# Substitutions in a minibinder against a STAS domain-containing protein

The target was a STAS domain-containing protein, possibly represented here by a single domain. Its site combined an exposed strand, the adjacent helical surface and an N-terminal loop.

Target sequence: MYAPQPLAVPRPVSLRLIGVLDDDLVRSFAALERGMSGFAGATVIVDVRDLQIRDEAEMDALAGAICAARAQGRDVRLDARTVPWRRVLKKNLSAQPPVDSALRSDVRRTAIIAHSAQPSKRIRK

Starting 63-residue minibinder: SSYIFGIRFSSNGYSFPESEAELELRLGKNFSINVLFPKELAENPEFRKRMISIFEEIKKELQ

A model of the two together, with the target as the first chain:
């Protein structure tokens, strides 16, 4: 059976969540992570260092989305430096001890912006 | 601009030793999600097509 070749992603992909953690962000993250699950073997690192939290219930919702992805067999890890995130994840983990990959060289803080354009109605929209 | 939904590819990474690329998904409201990935994927047509498709799905879900 021939199928389109899956995209191979040779290194972890980082998802930086920036701004206010709300229900729409959690829904967006879940949909994005789910859509990316077609990339063969990709590890996803969720970076929450720039995330503003107004309500701990929304931390639980994000942790739940991460745990749901892990339950589907996907390698999703939280890059968190704060104790509240580790505690919330421990409550919601279904299979594995927390994995902190903040020191992995493949996920670099400094690789963020070398070229940018205004937020806009492109690429392709 | 008042357009709150947008996707932007940035192909210049400041990194060692390899460049990474960043895709910014502006999804309205008070947040964005930035995808950082190996730079060689930025020019891959299948990757771009899939990310745009994902972005459109999210936009529909949030409207």
């Amino acid at each position: 059976m021939y199928a389109p070749q899956p995209l191979a992603v040779p290194r972890p992909v980082s998802l930086r969540l920036i701004g206010v953690l709300d229900d729409d962000l959690v829904r967006s993250f879940a949909a994005l992570e789910r859509g990316m699950s077609g990339f063969a073997g990709a590890t996803v690192i969720v970076d929450v260092r720039d995330l503003q939290i107004r309500d701990e219930a929304e931390m639980d919702a994000l942790a739940g989305a991460i745990c749901a992805a892990r339950a589907q067999g996907r390698d999703v890890r939280l890059d968190a430096r704060t104790v509240p995130w580790r505690r919330v994840l421990k409550k919601n983990l279904s299979a594995q001890p927390p994995v902190d990959s903040a020191l992995r060289s493949d996920v670099r803080r400094t690789a963020i912006i070398a070229h940018s354009a205004q937020p806009s109605k492109r690429i392709r929209k | 601009s008042s357009y709150i939904f947008g996707i932007r590819f940035s192909s210049n990474g400041y990194s060692f030793p390899e460049s990474e690329a960043e895709l910014e998904l502006r999804l309205g409201k008070n947040f964005s999600i930035n995808v950082l990935f190996p730079k060689e994927l930025a020019e891959n047509p299948e990757f771009r097509k899939r990310m745009i498709s994902i972005f459109e799905e999210i936009k529909k879900e949030l409207q």

All structures and binding changes were computed from modelled interfaces, not measured.

Initially, binder S32, N34 and L36 formed backbone hydrogen bonds with target I18, R16 and S14, while binder I33, I54 and I58 gathered around target L32. Each trial modified the parent sequence, meaning the best design up to that point.

## Trial 1: S15G and F16L

Together, S15G and F16L were predicted to improve binding and were carried forward. Neither loop position touched the target steadily before or after, so contacts did not explain the gain.

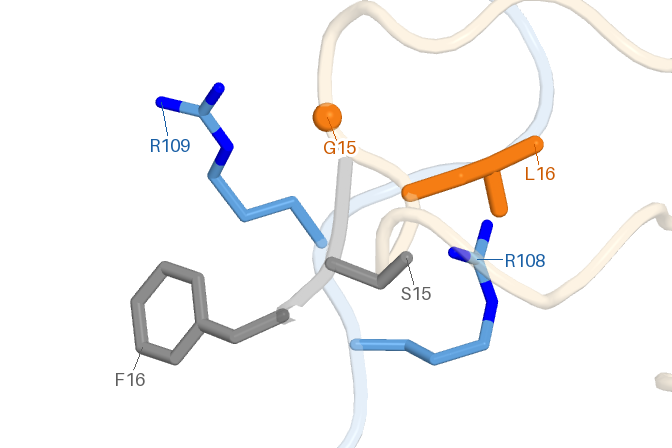
S15G and F16L near target R108 and R109, with old side chains gray, new ones orange and target residues blue. Throughout, dashed lines are the polar contacts of just the one model drawn; some don't hold up in repeat predictions, and the text doesn't count them.

## Trial 2: E24L, L25I and L41K

E24L, L25I and L41K were predicted to impair binding severely. Binder L25 had rested against target L32, and binder L41 against target V9. The variant could not be placed reliably, although a charged lysine may have been a poor partner for that valine.

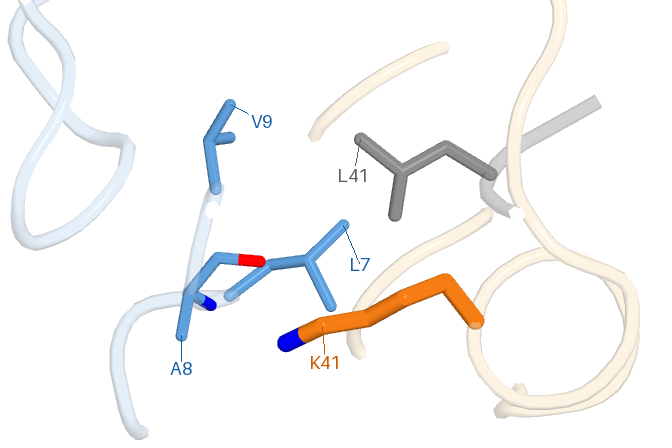
L41K, overlaid on the earlier pose, near target L7, A8 and V9.

## Trial 3: R8N and S10E

The R8N and S10E variant was predicted to bind more weakly. The substitutions made the binder's first strand more negative, but neither position had lasting target contacts in either design, leaving the cause unclear.

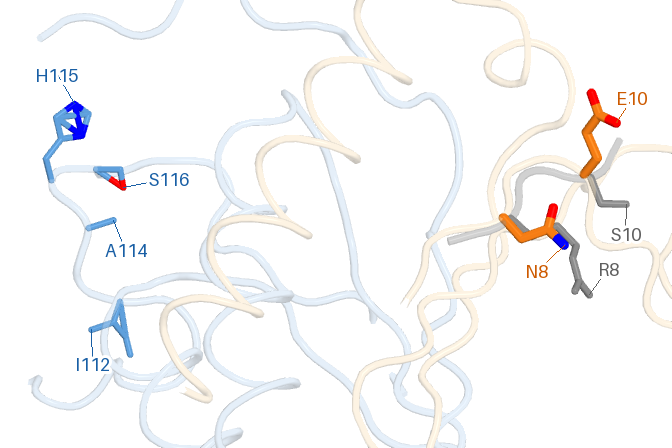
R8N and S10E with target I112, A114, H115 and S116.

## Trial 4: G13K, Y14P and E20Y

G13K, Y14P and E20Y were predicted to boost binding, and all three entered the parent sequence. Binder E20 had only grazed target R11, whereas the tyrosine lay against target R11 and L103 and hydrogen-bonded to the backbone of target P12. Binder P17 also gained contact with target L103. Tyrosine's broad ring and polar hydroxyl plausibly suited this mixed surface, but its effect was not separated from the two loop substitutions, which made no steady contacts.

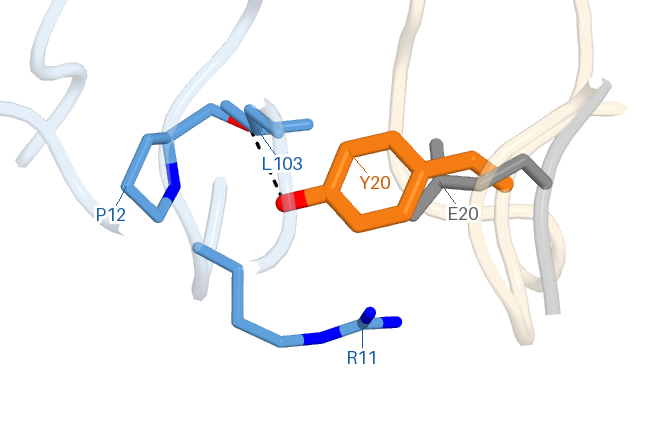
E20Y with target R11, P12 and L103.

## Trial 5: S32V, I33Q and R50Q

Predicted binding diminished with S32V, I33Q and R50Q. Binder V32 added packing against target I18 and binder Q50 still met target F39, but binder Q33 lost target F29. The binder shifted, losing its E22 salt bridge to target R16. A polar amide probably fitted poorly among the hydrophobic groups that had surrounded isoleucine.

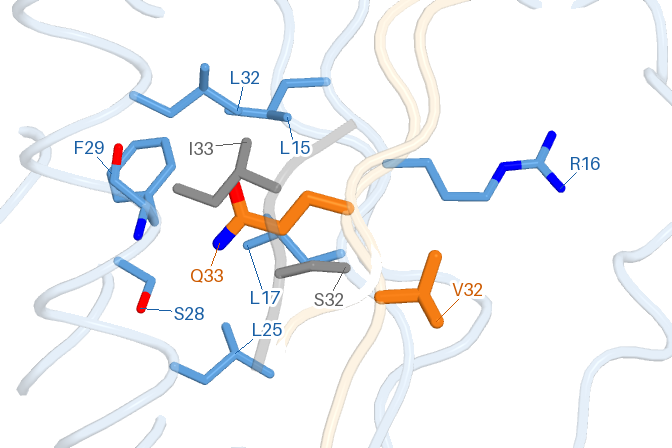
I33Q and S32V with target L17, S28, F29 and L32.

## Trial 6: I33H and E40W

I33H with E40W was predicted to weaken binding greatly. The binder adopted a different pose, in which its H33 left the patch around target F29 and hydrogen-bonded to target D22. Binder E40 had formed a salt bridge with target R11; the uncharged tryptophan instead met target T110 and A114. These new contacts apparently did not compensate.

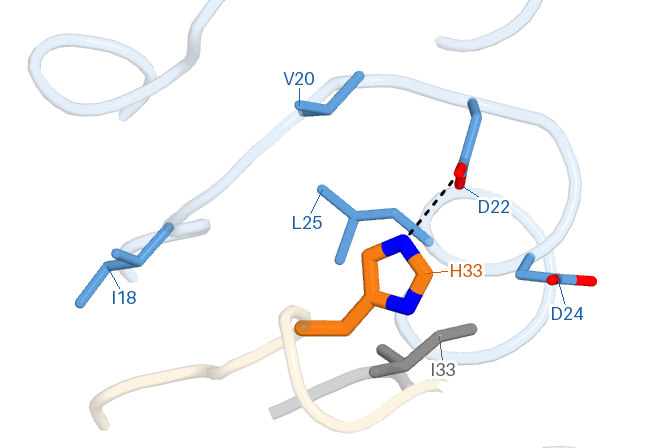
I33H with target D22, D24 and L25.

## Trial 7: P38D and F47L

P38D and F47L were predicted to impair binding. The aspartate formed a salt bridge with target R11 but lacked proline's contacts with target V9 and P10. The smaller leucine kept target F39 but lost target L7, and the pose shifted. Lost nonpolar packing may have outweighed the added charge pair.

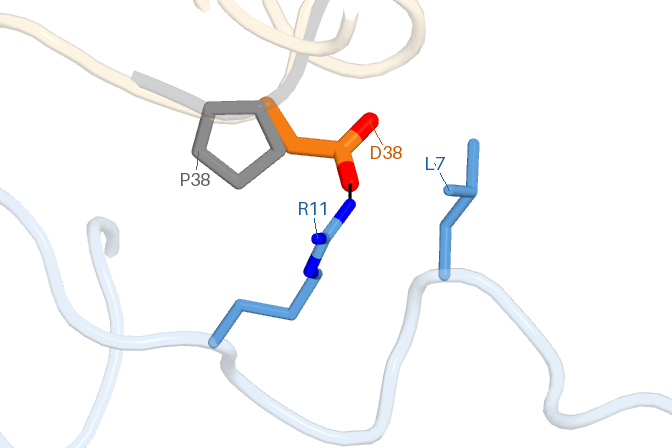
P38D with target L7 and R11.

## Trial 8: S32M, I33W and E61S

With S32M, I33W and E61S, the design was predicted to bind more weakly. The methionine reached target I113, and the tryptophan added target L15 and L25. However, serine lost glutamate's hydrogen bond to target R27 and salt bridge to target R34. The binder also moved, breaking the backbone bond between its N30 and target V20, perhaps to accommodate the bulky indole.

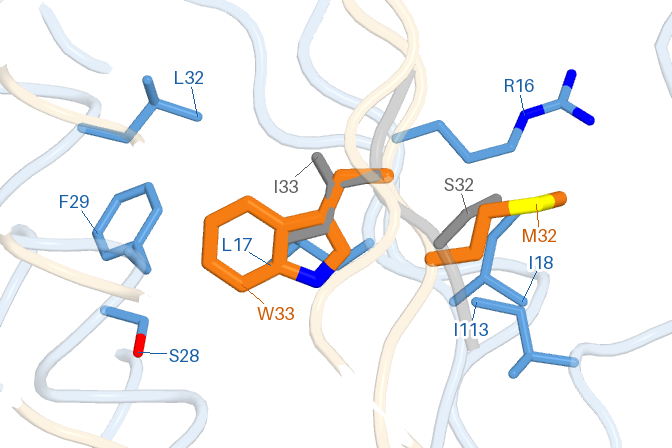
I33W and S32M with target L17, F29, L32 and I113.

## Trial 9: P17I and Y20M

P17I and Y20M were predicted to diminish binding. Both positions lost their packing against target L103, and methionine only brushed target R11 and P12. Its flexible side chain offered neither a flat ring nor a hydroxyl, which may have contributed.

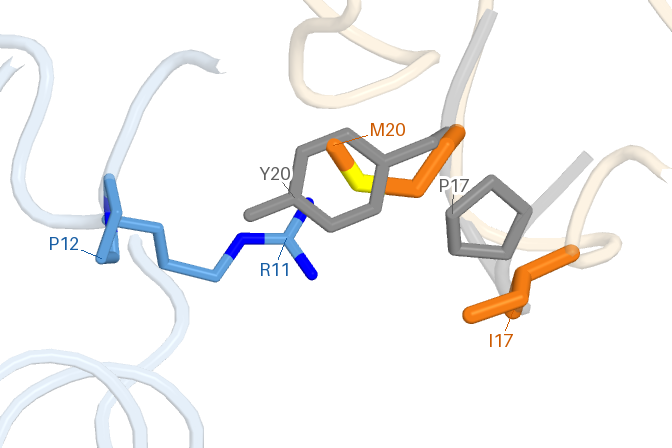
Y20M and P17I with target R11 and P12.

## Trial 10: E22D, V35R and E61L

E22D, V35R and E61L left predicted binding about the same and were not retained. In a different pose, the salt bridges to target R16 and R34 disappeared. Binder position 35 exchanged target L15 for packing against target V13 and a hydrogen bond to the target R11 backbone, while binder L61 met target G35. Gains and losses possibly balanced.

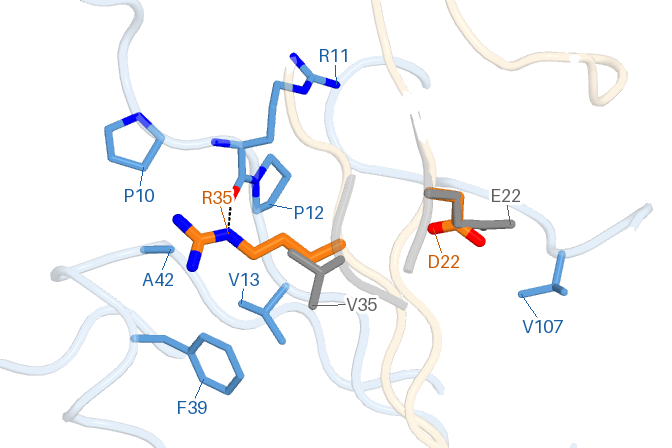
V35R and E22D with target R11, V13 and V107.

## Trial 11: Y20L, I54K and L62Q

Weaker binding was predicted for Y20L, I54K and L62Q. In a shifted pose, leucine lost the tyrosine's contacts, and glutamine gave up packing against target D24. Binder I54 had covered target L32, G35 and M36; lysine kept only the glycine and approached target R34, where like charges probably repelled.

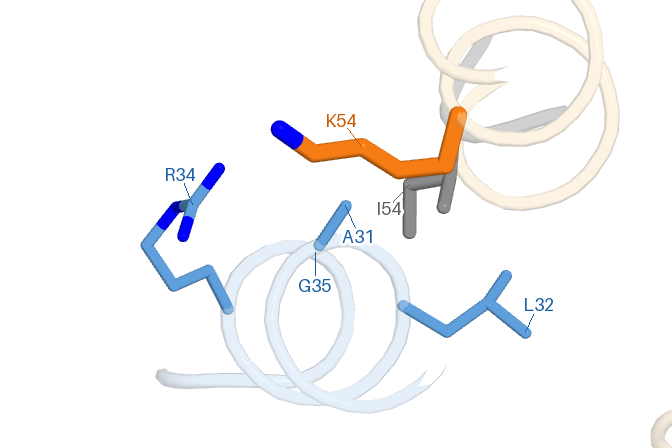
I54K with target A31, L32, R34 and G35.

## Trial 12: E40S and L62H

E40S and L62H were predicted to weaken binding. The short, neutral serine lost the salt bridge to target R11, and histidine merely skimmed target D24, where leucine had packed. Either loss at the edges of the interface could have mattered.

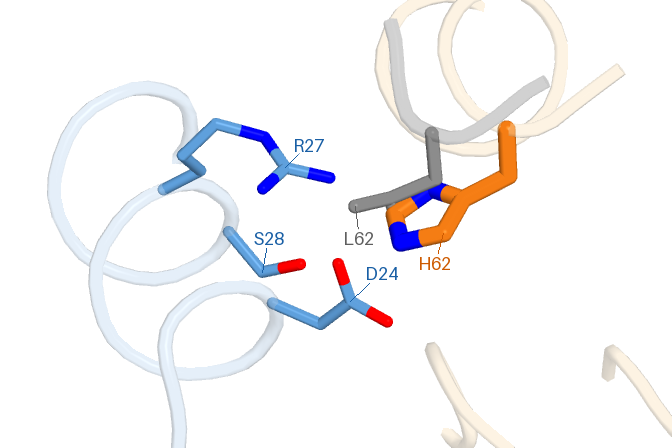
L62H with target D24, R27 and S28.

## Trial 13: L25F and R50S

The L25F and R50S variant was predicted to bind about as tightly as the parent sequence, which was kept. Binder F25 still met target L32, and binder S50 still met target F39. The survival of both contacts suggested some tolerance of side-chain size here.

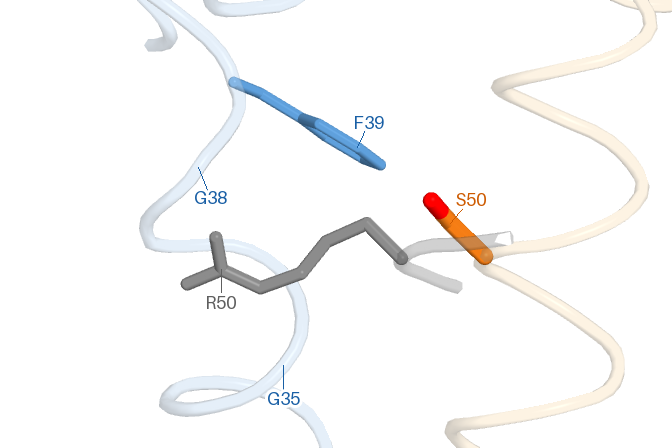
R50S with target G35, G38 and F39.

## Trial 14: L25N, V35D and N44I

L25N, V35D and N44I were predicted to diminish binding sharply, and no dependable pose emerged. Binder L25 and V35 had contacted target L32 and L15, respectively, while binder N44 was marginal. Placing polar or charged groups against those leucines would probably cost hydration without supplying a bonding partner.

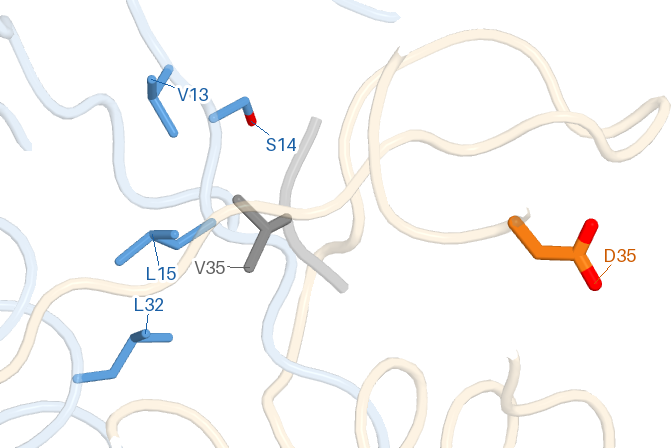
V35D, overlaid on the earlier pose, near target V13, S14, L15 and L32.

## Trial 15: Y20P and E56K

Much weaker binding was predicted with Y20P and E56K. Binder position 56 remained without steady contacts, while proline lost target R11, P12 and L103. Lacking a backbone amide hydrogen, proline may also have disturbed the binder's second strand, consistent with the loss of nearby binder P17 and E22 contacts.

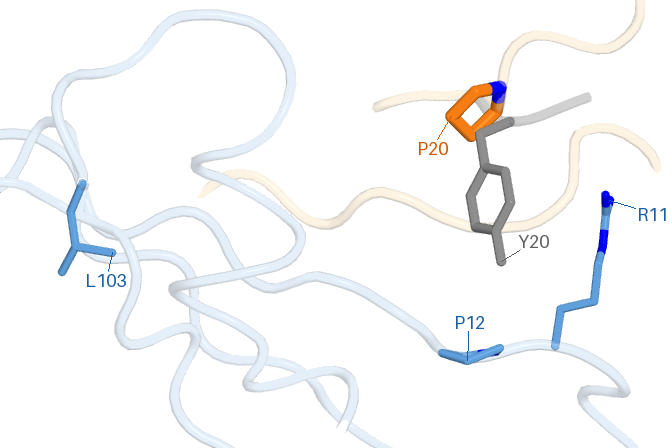
Y20P with target R11, P12 and L103.

## Trial 16: Y20E, N44D and I54V

Predicted binding was essentially unchanged by Y20E, N44D and I54V, so the parent sequence stood. Glutamate only grazed target R11, aspartate was peripheral, and valine retained just target L32. As the pose shifted, binder I33, V35 and F37 gained target L25, M36 and V13, respectively, perhaps offsetting the missing tyrosine.

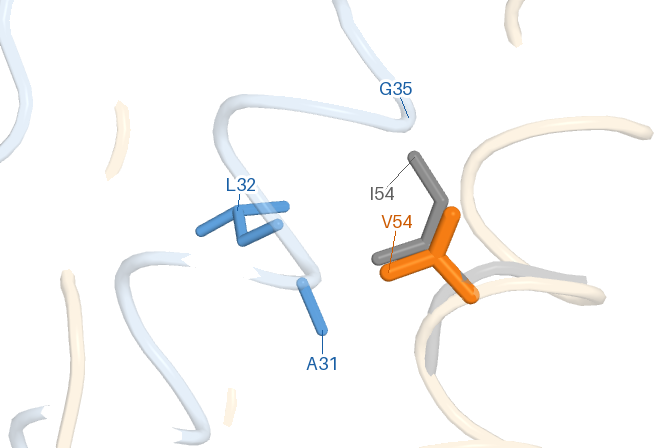
I54V with target A31, L32 and G35.

## Trial 17: I33A and K39I

I33A and K39I were predicted to impair binding. Binder position 39 stayed in marginal contact with target R11, while alanine scarcely reached target L17 and L32, and the binder shifted. A methyl group was probably too small to fill the space left by isoleucine.

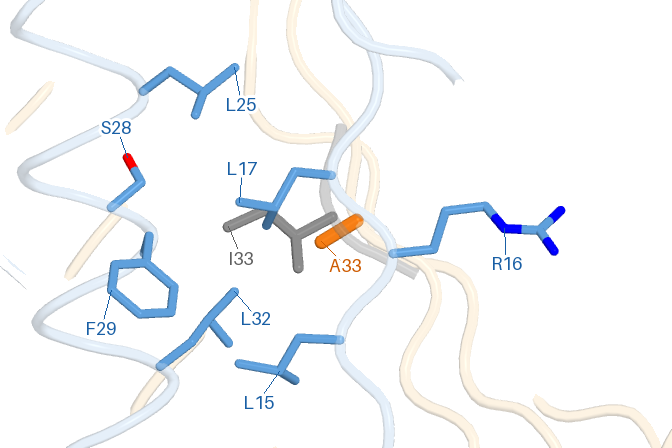
I33A with target L17, S28, F29 and L32.

## Trial 18: I33T, N34Y and P38Q

The variant carrying I33T, N34Y and P38Q was predicted to bind far more weakly and had no reliable placement. The original residues had packed around target F29, I18 and V9, respectively. Added polarity at binder positions 33 and 38 was a plausible cause, although the bulky tyrosine could also have contributed.

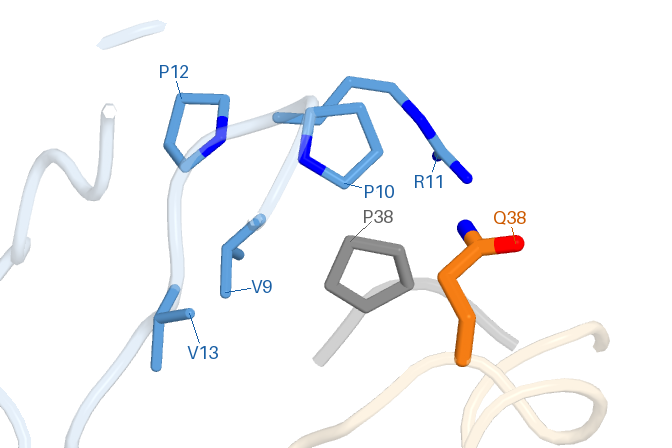
P38Q, overlaid on the earlier pose, near target V9, P10 and R11.

## The final design and the target's preferences

The best design came from trial 4. It carried G13K, Y14P, S15G, F16L and E20Y and was predicted to bind far more tightly than the start, with a confidently modelled interface.

Final sequence: SSYIFGIRFSSNKPGLPESYAELELRLGKNFSINVLFPKELAENPEFRKRMISIFEEIKKELQ

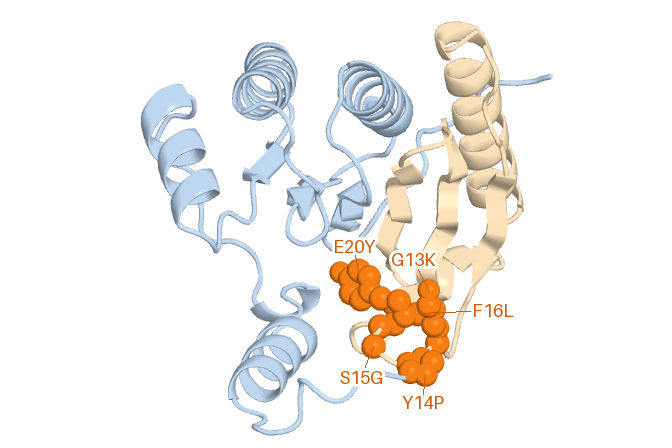
The final complex, with the target pale blue, the binder pale orange and side chains differing from the start as orange spheres.

The predictions favored a binder strand paired with the target's through backbone hydrogen bonds at binder positions 32, 34 and 36, supported by hydrophobic packing from binder L25, I33, V35, I54 and I58. A medium-sized nonpolar residue appeared best at position 33, since every variant with a smaller, bulkier or polar replacement fared worse. Binder P38 and F47 covered the target's N-terminal loop, and binder E22, E40 and E61 paired with target R16, R11 and R34. Tyrosine was favored at binder position 20, although rearranged poses matched the parent sequence without it or without two of those salt bridges.

Because substitutions always came in groups, these individual preferences remained inferences. Overall, the predictions favored preserving the hydrophobic center and avoiding proline at binder position 20, aspartate at 35, polar residues at 25, 33 and 38, and a positive charge at 54 beside target R34.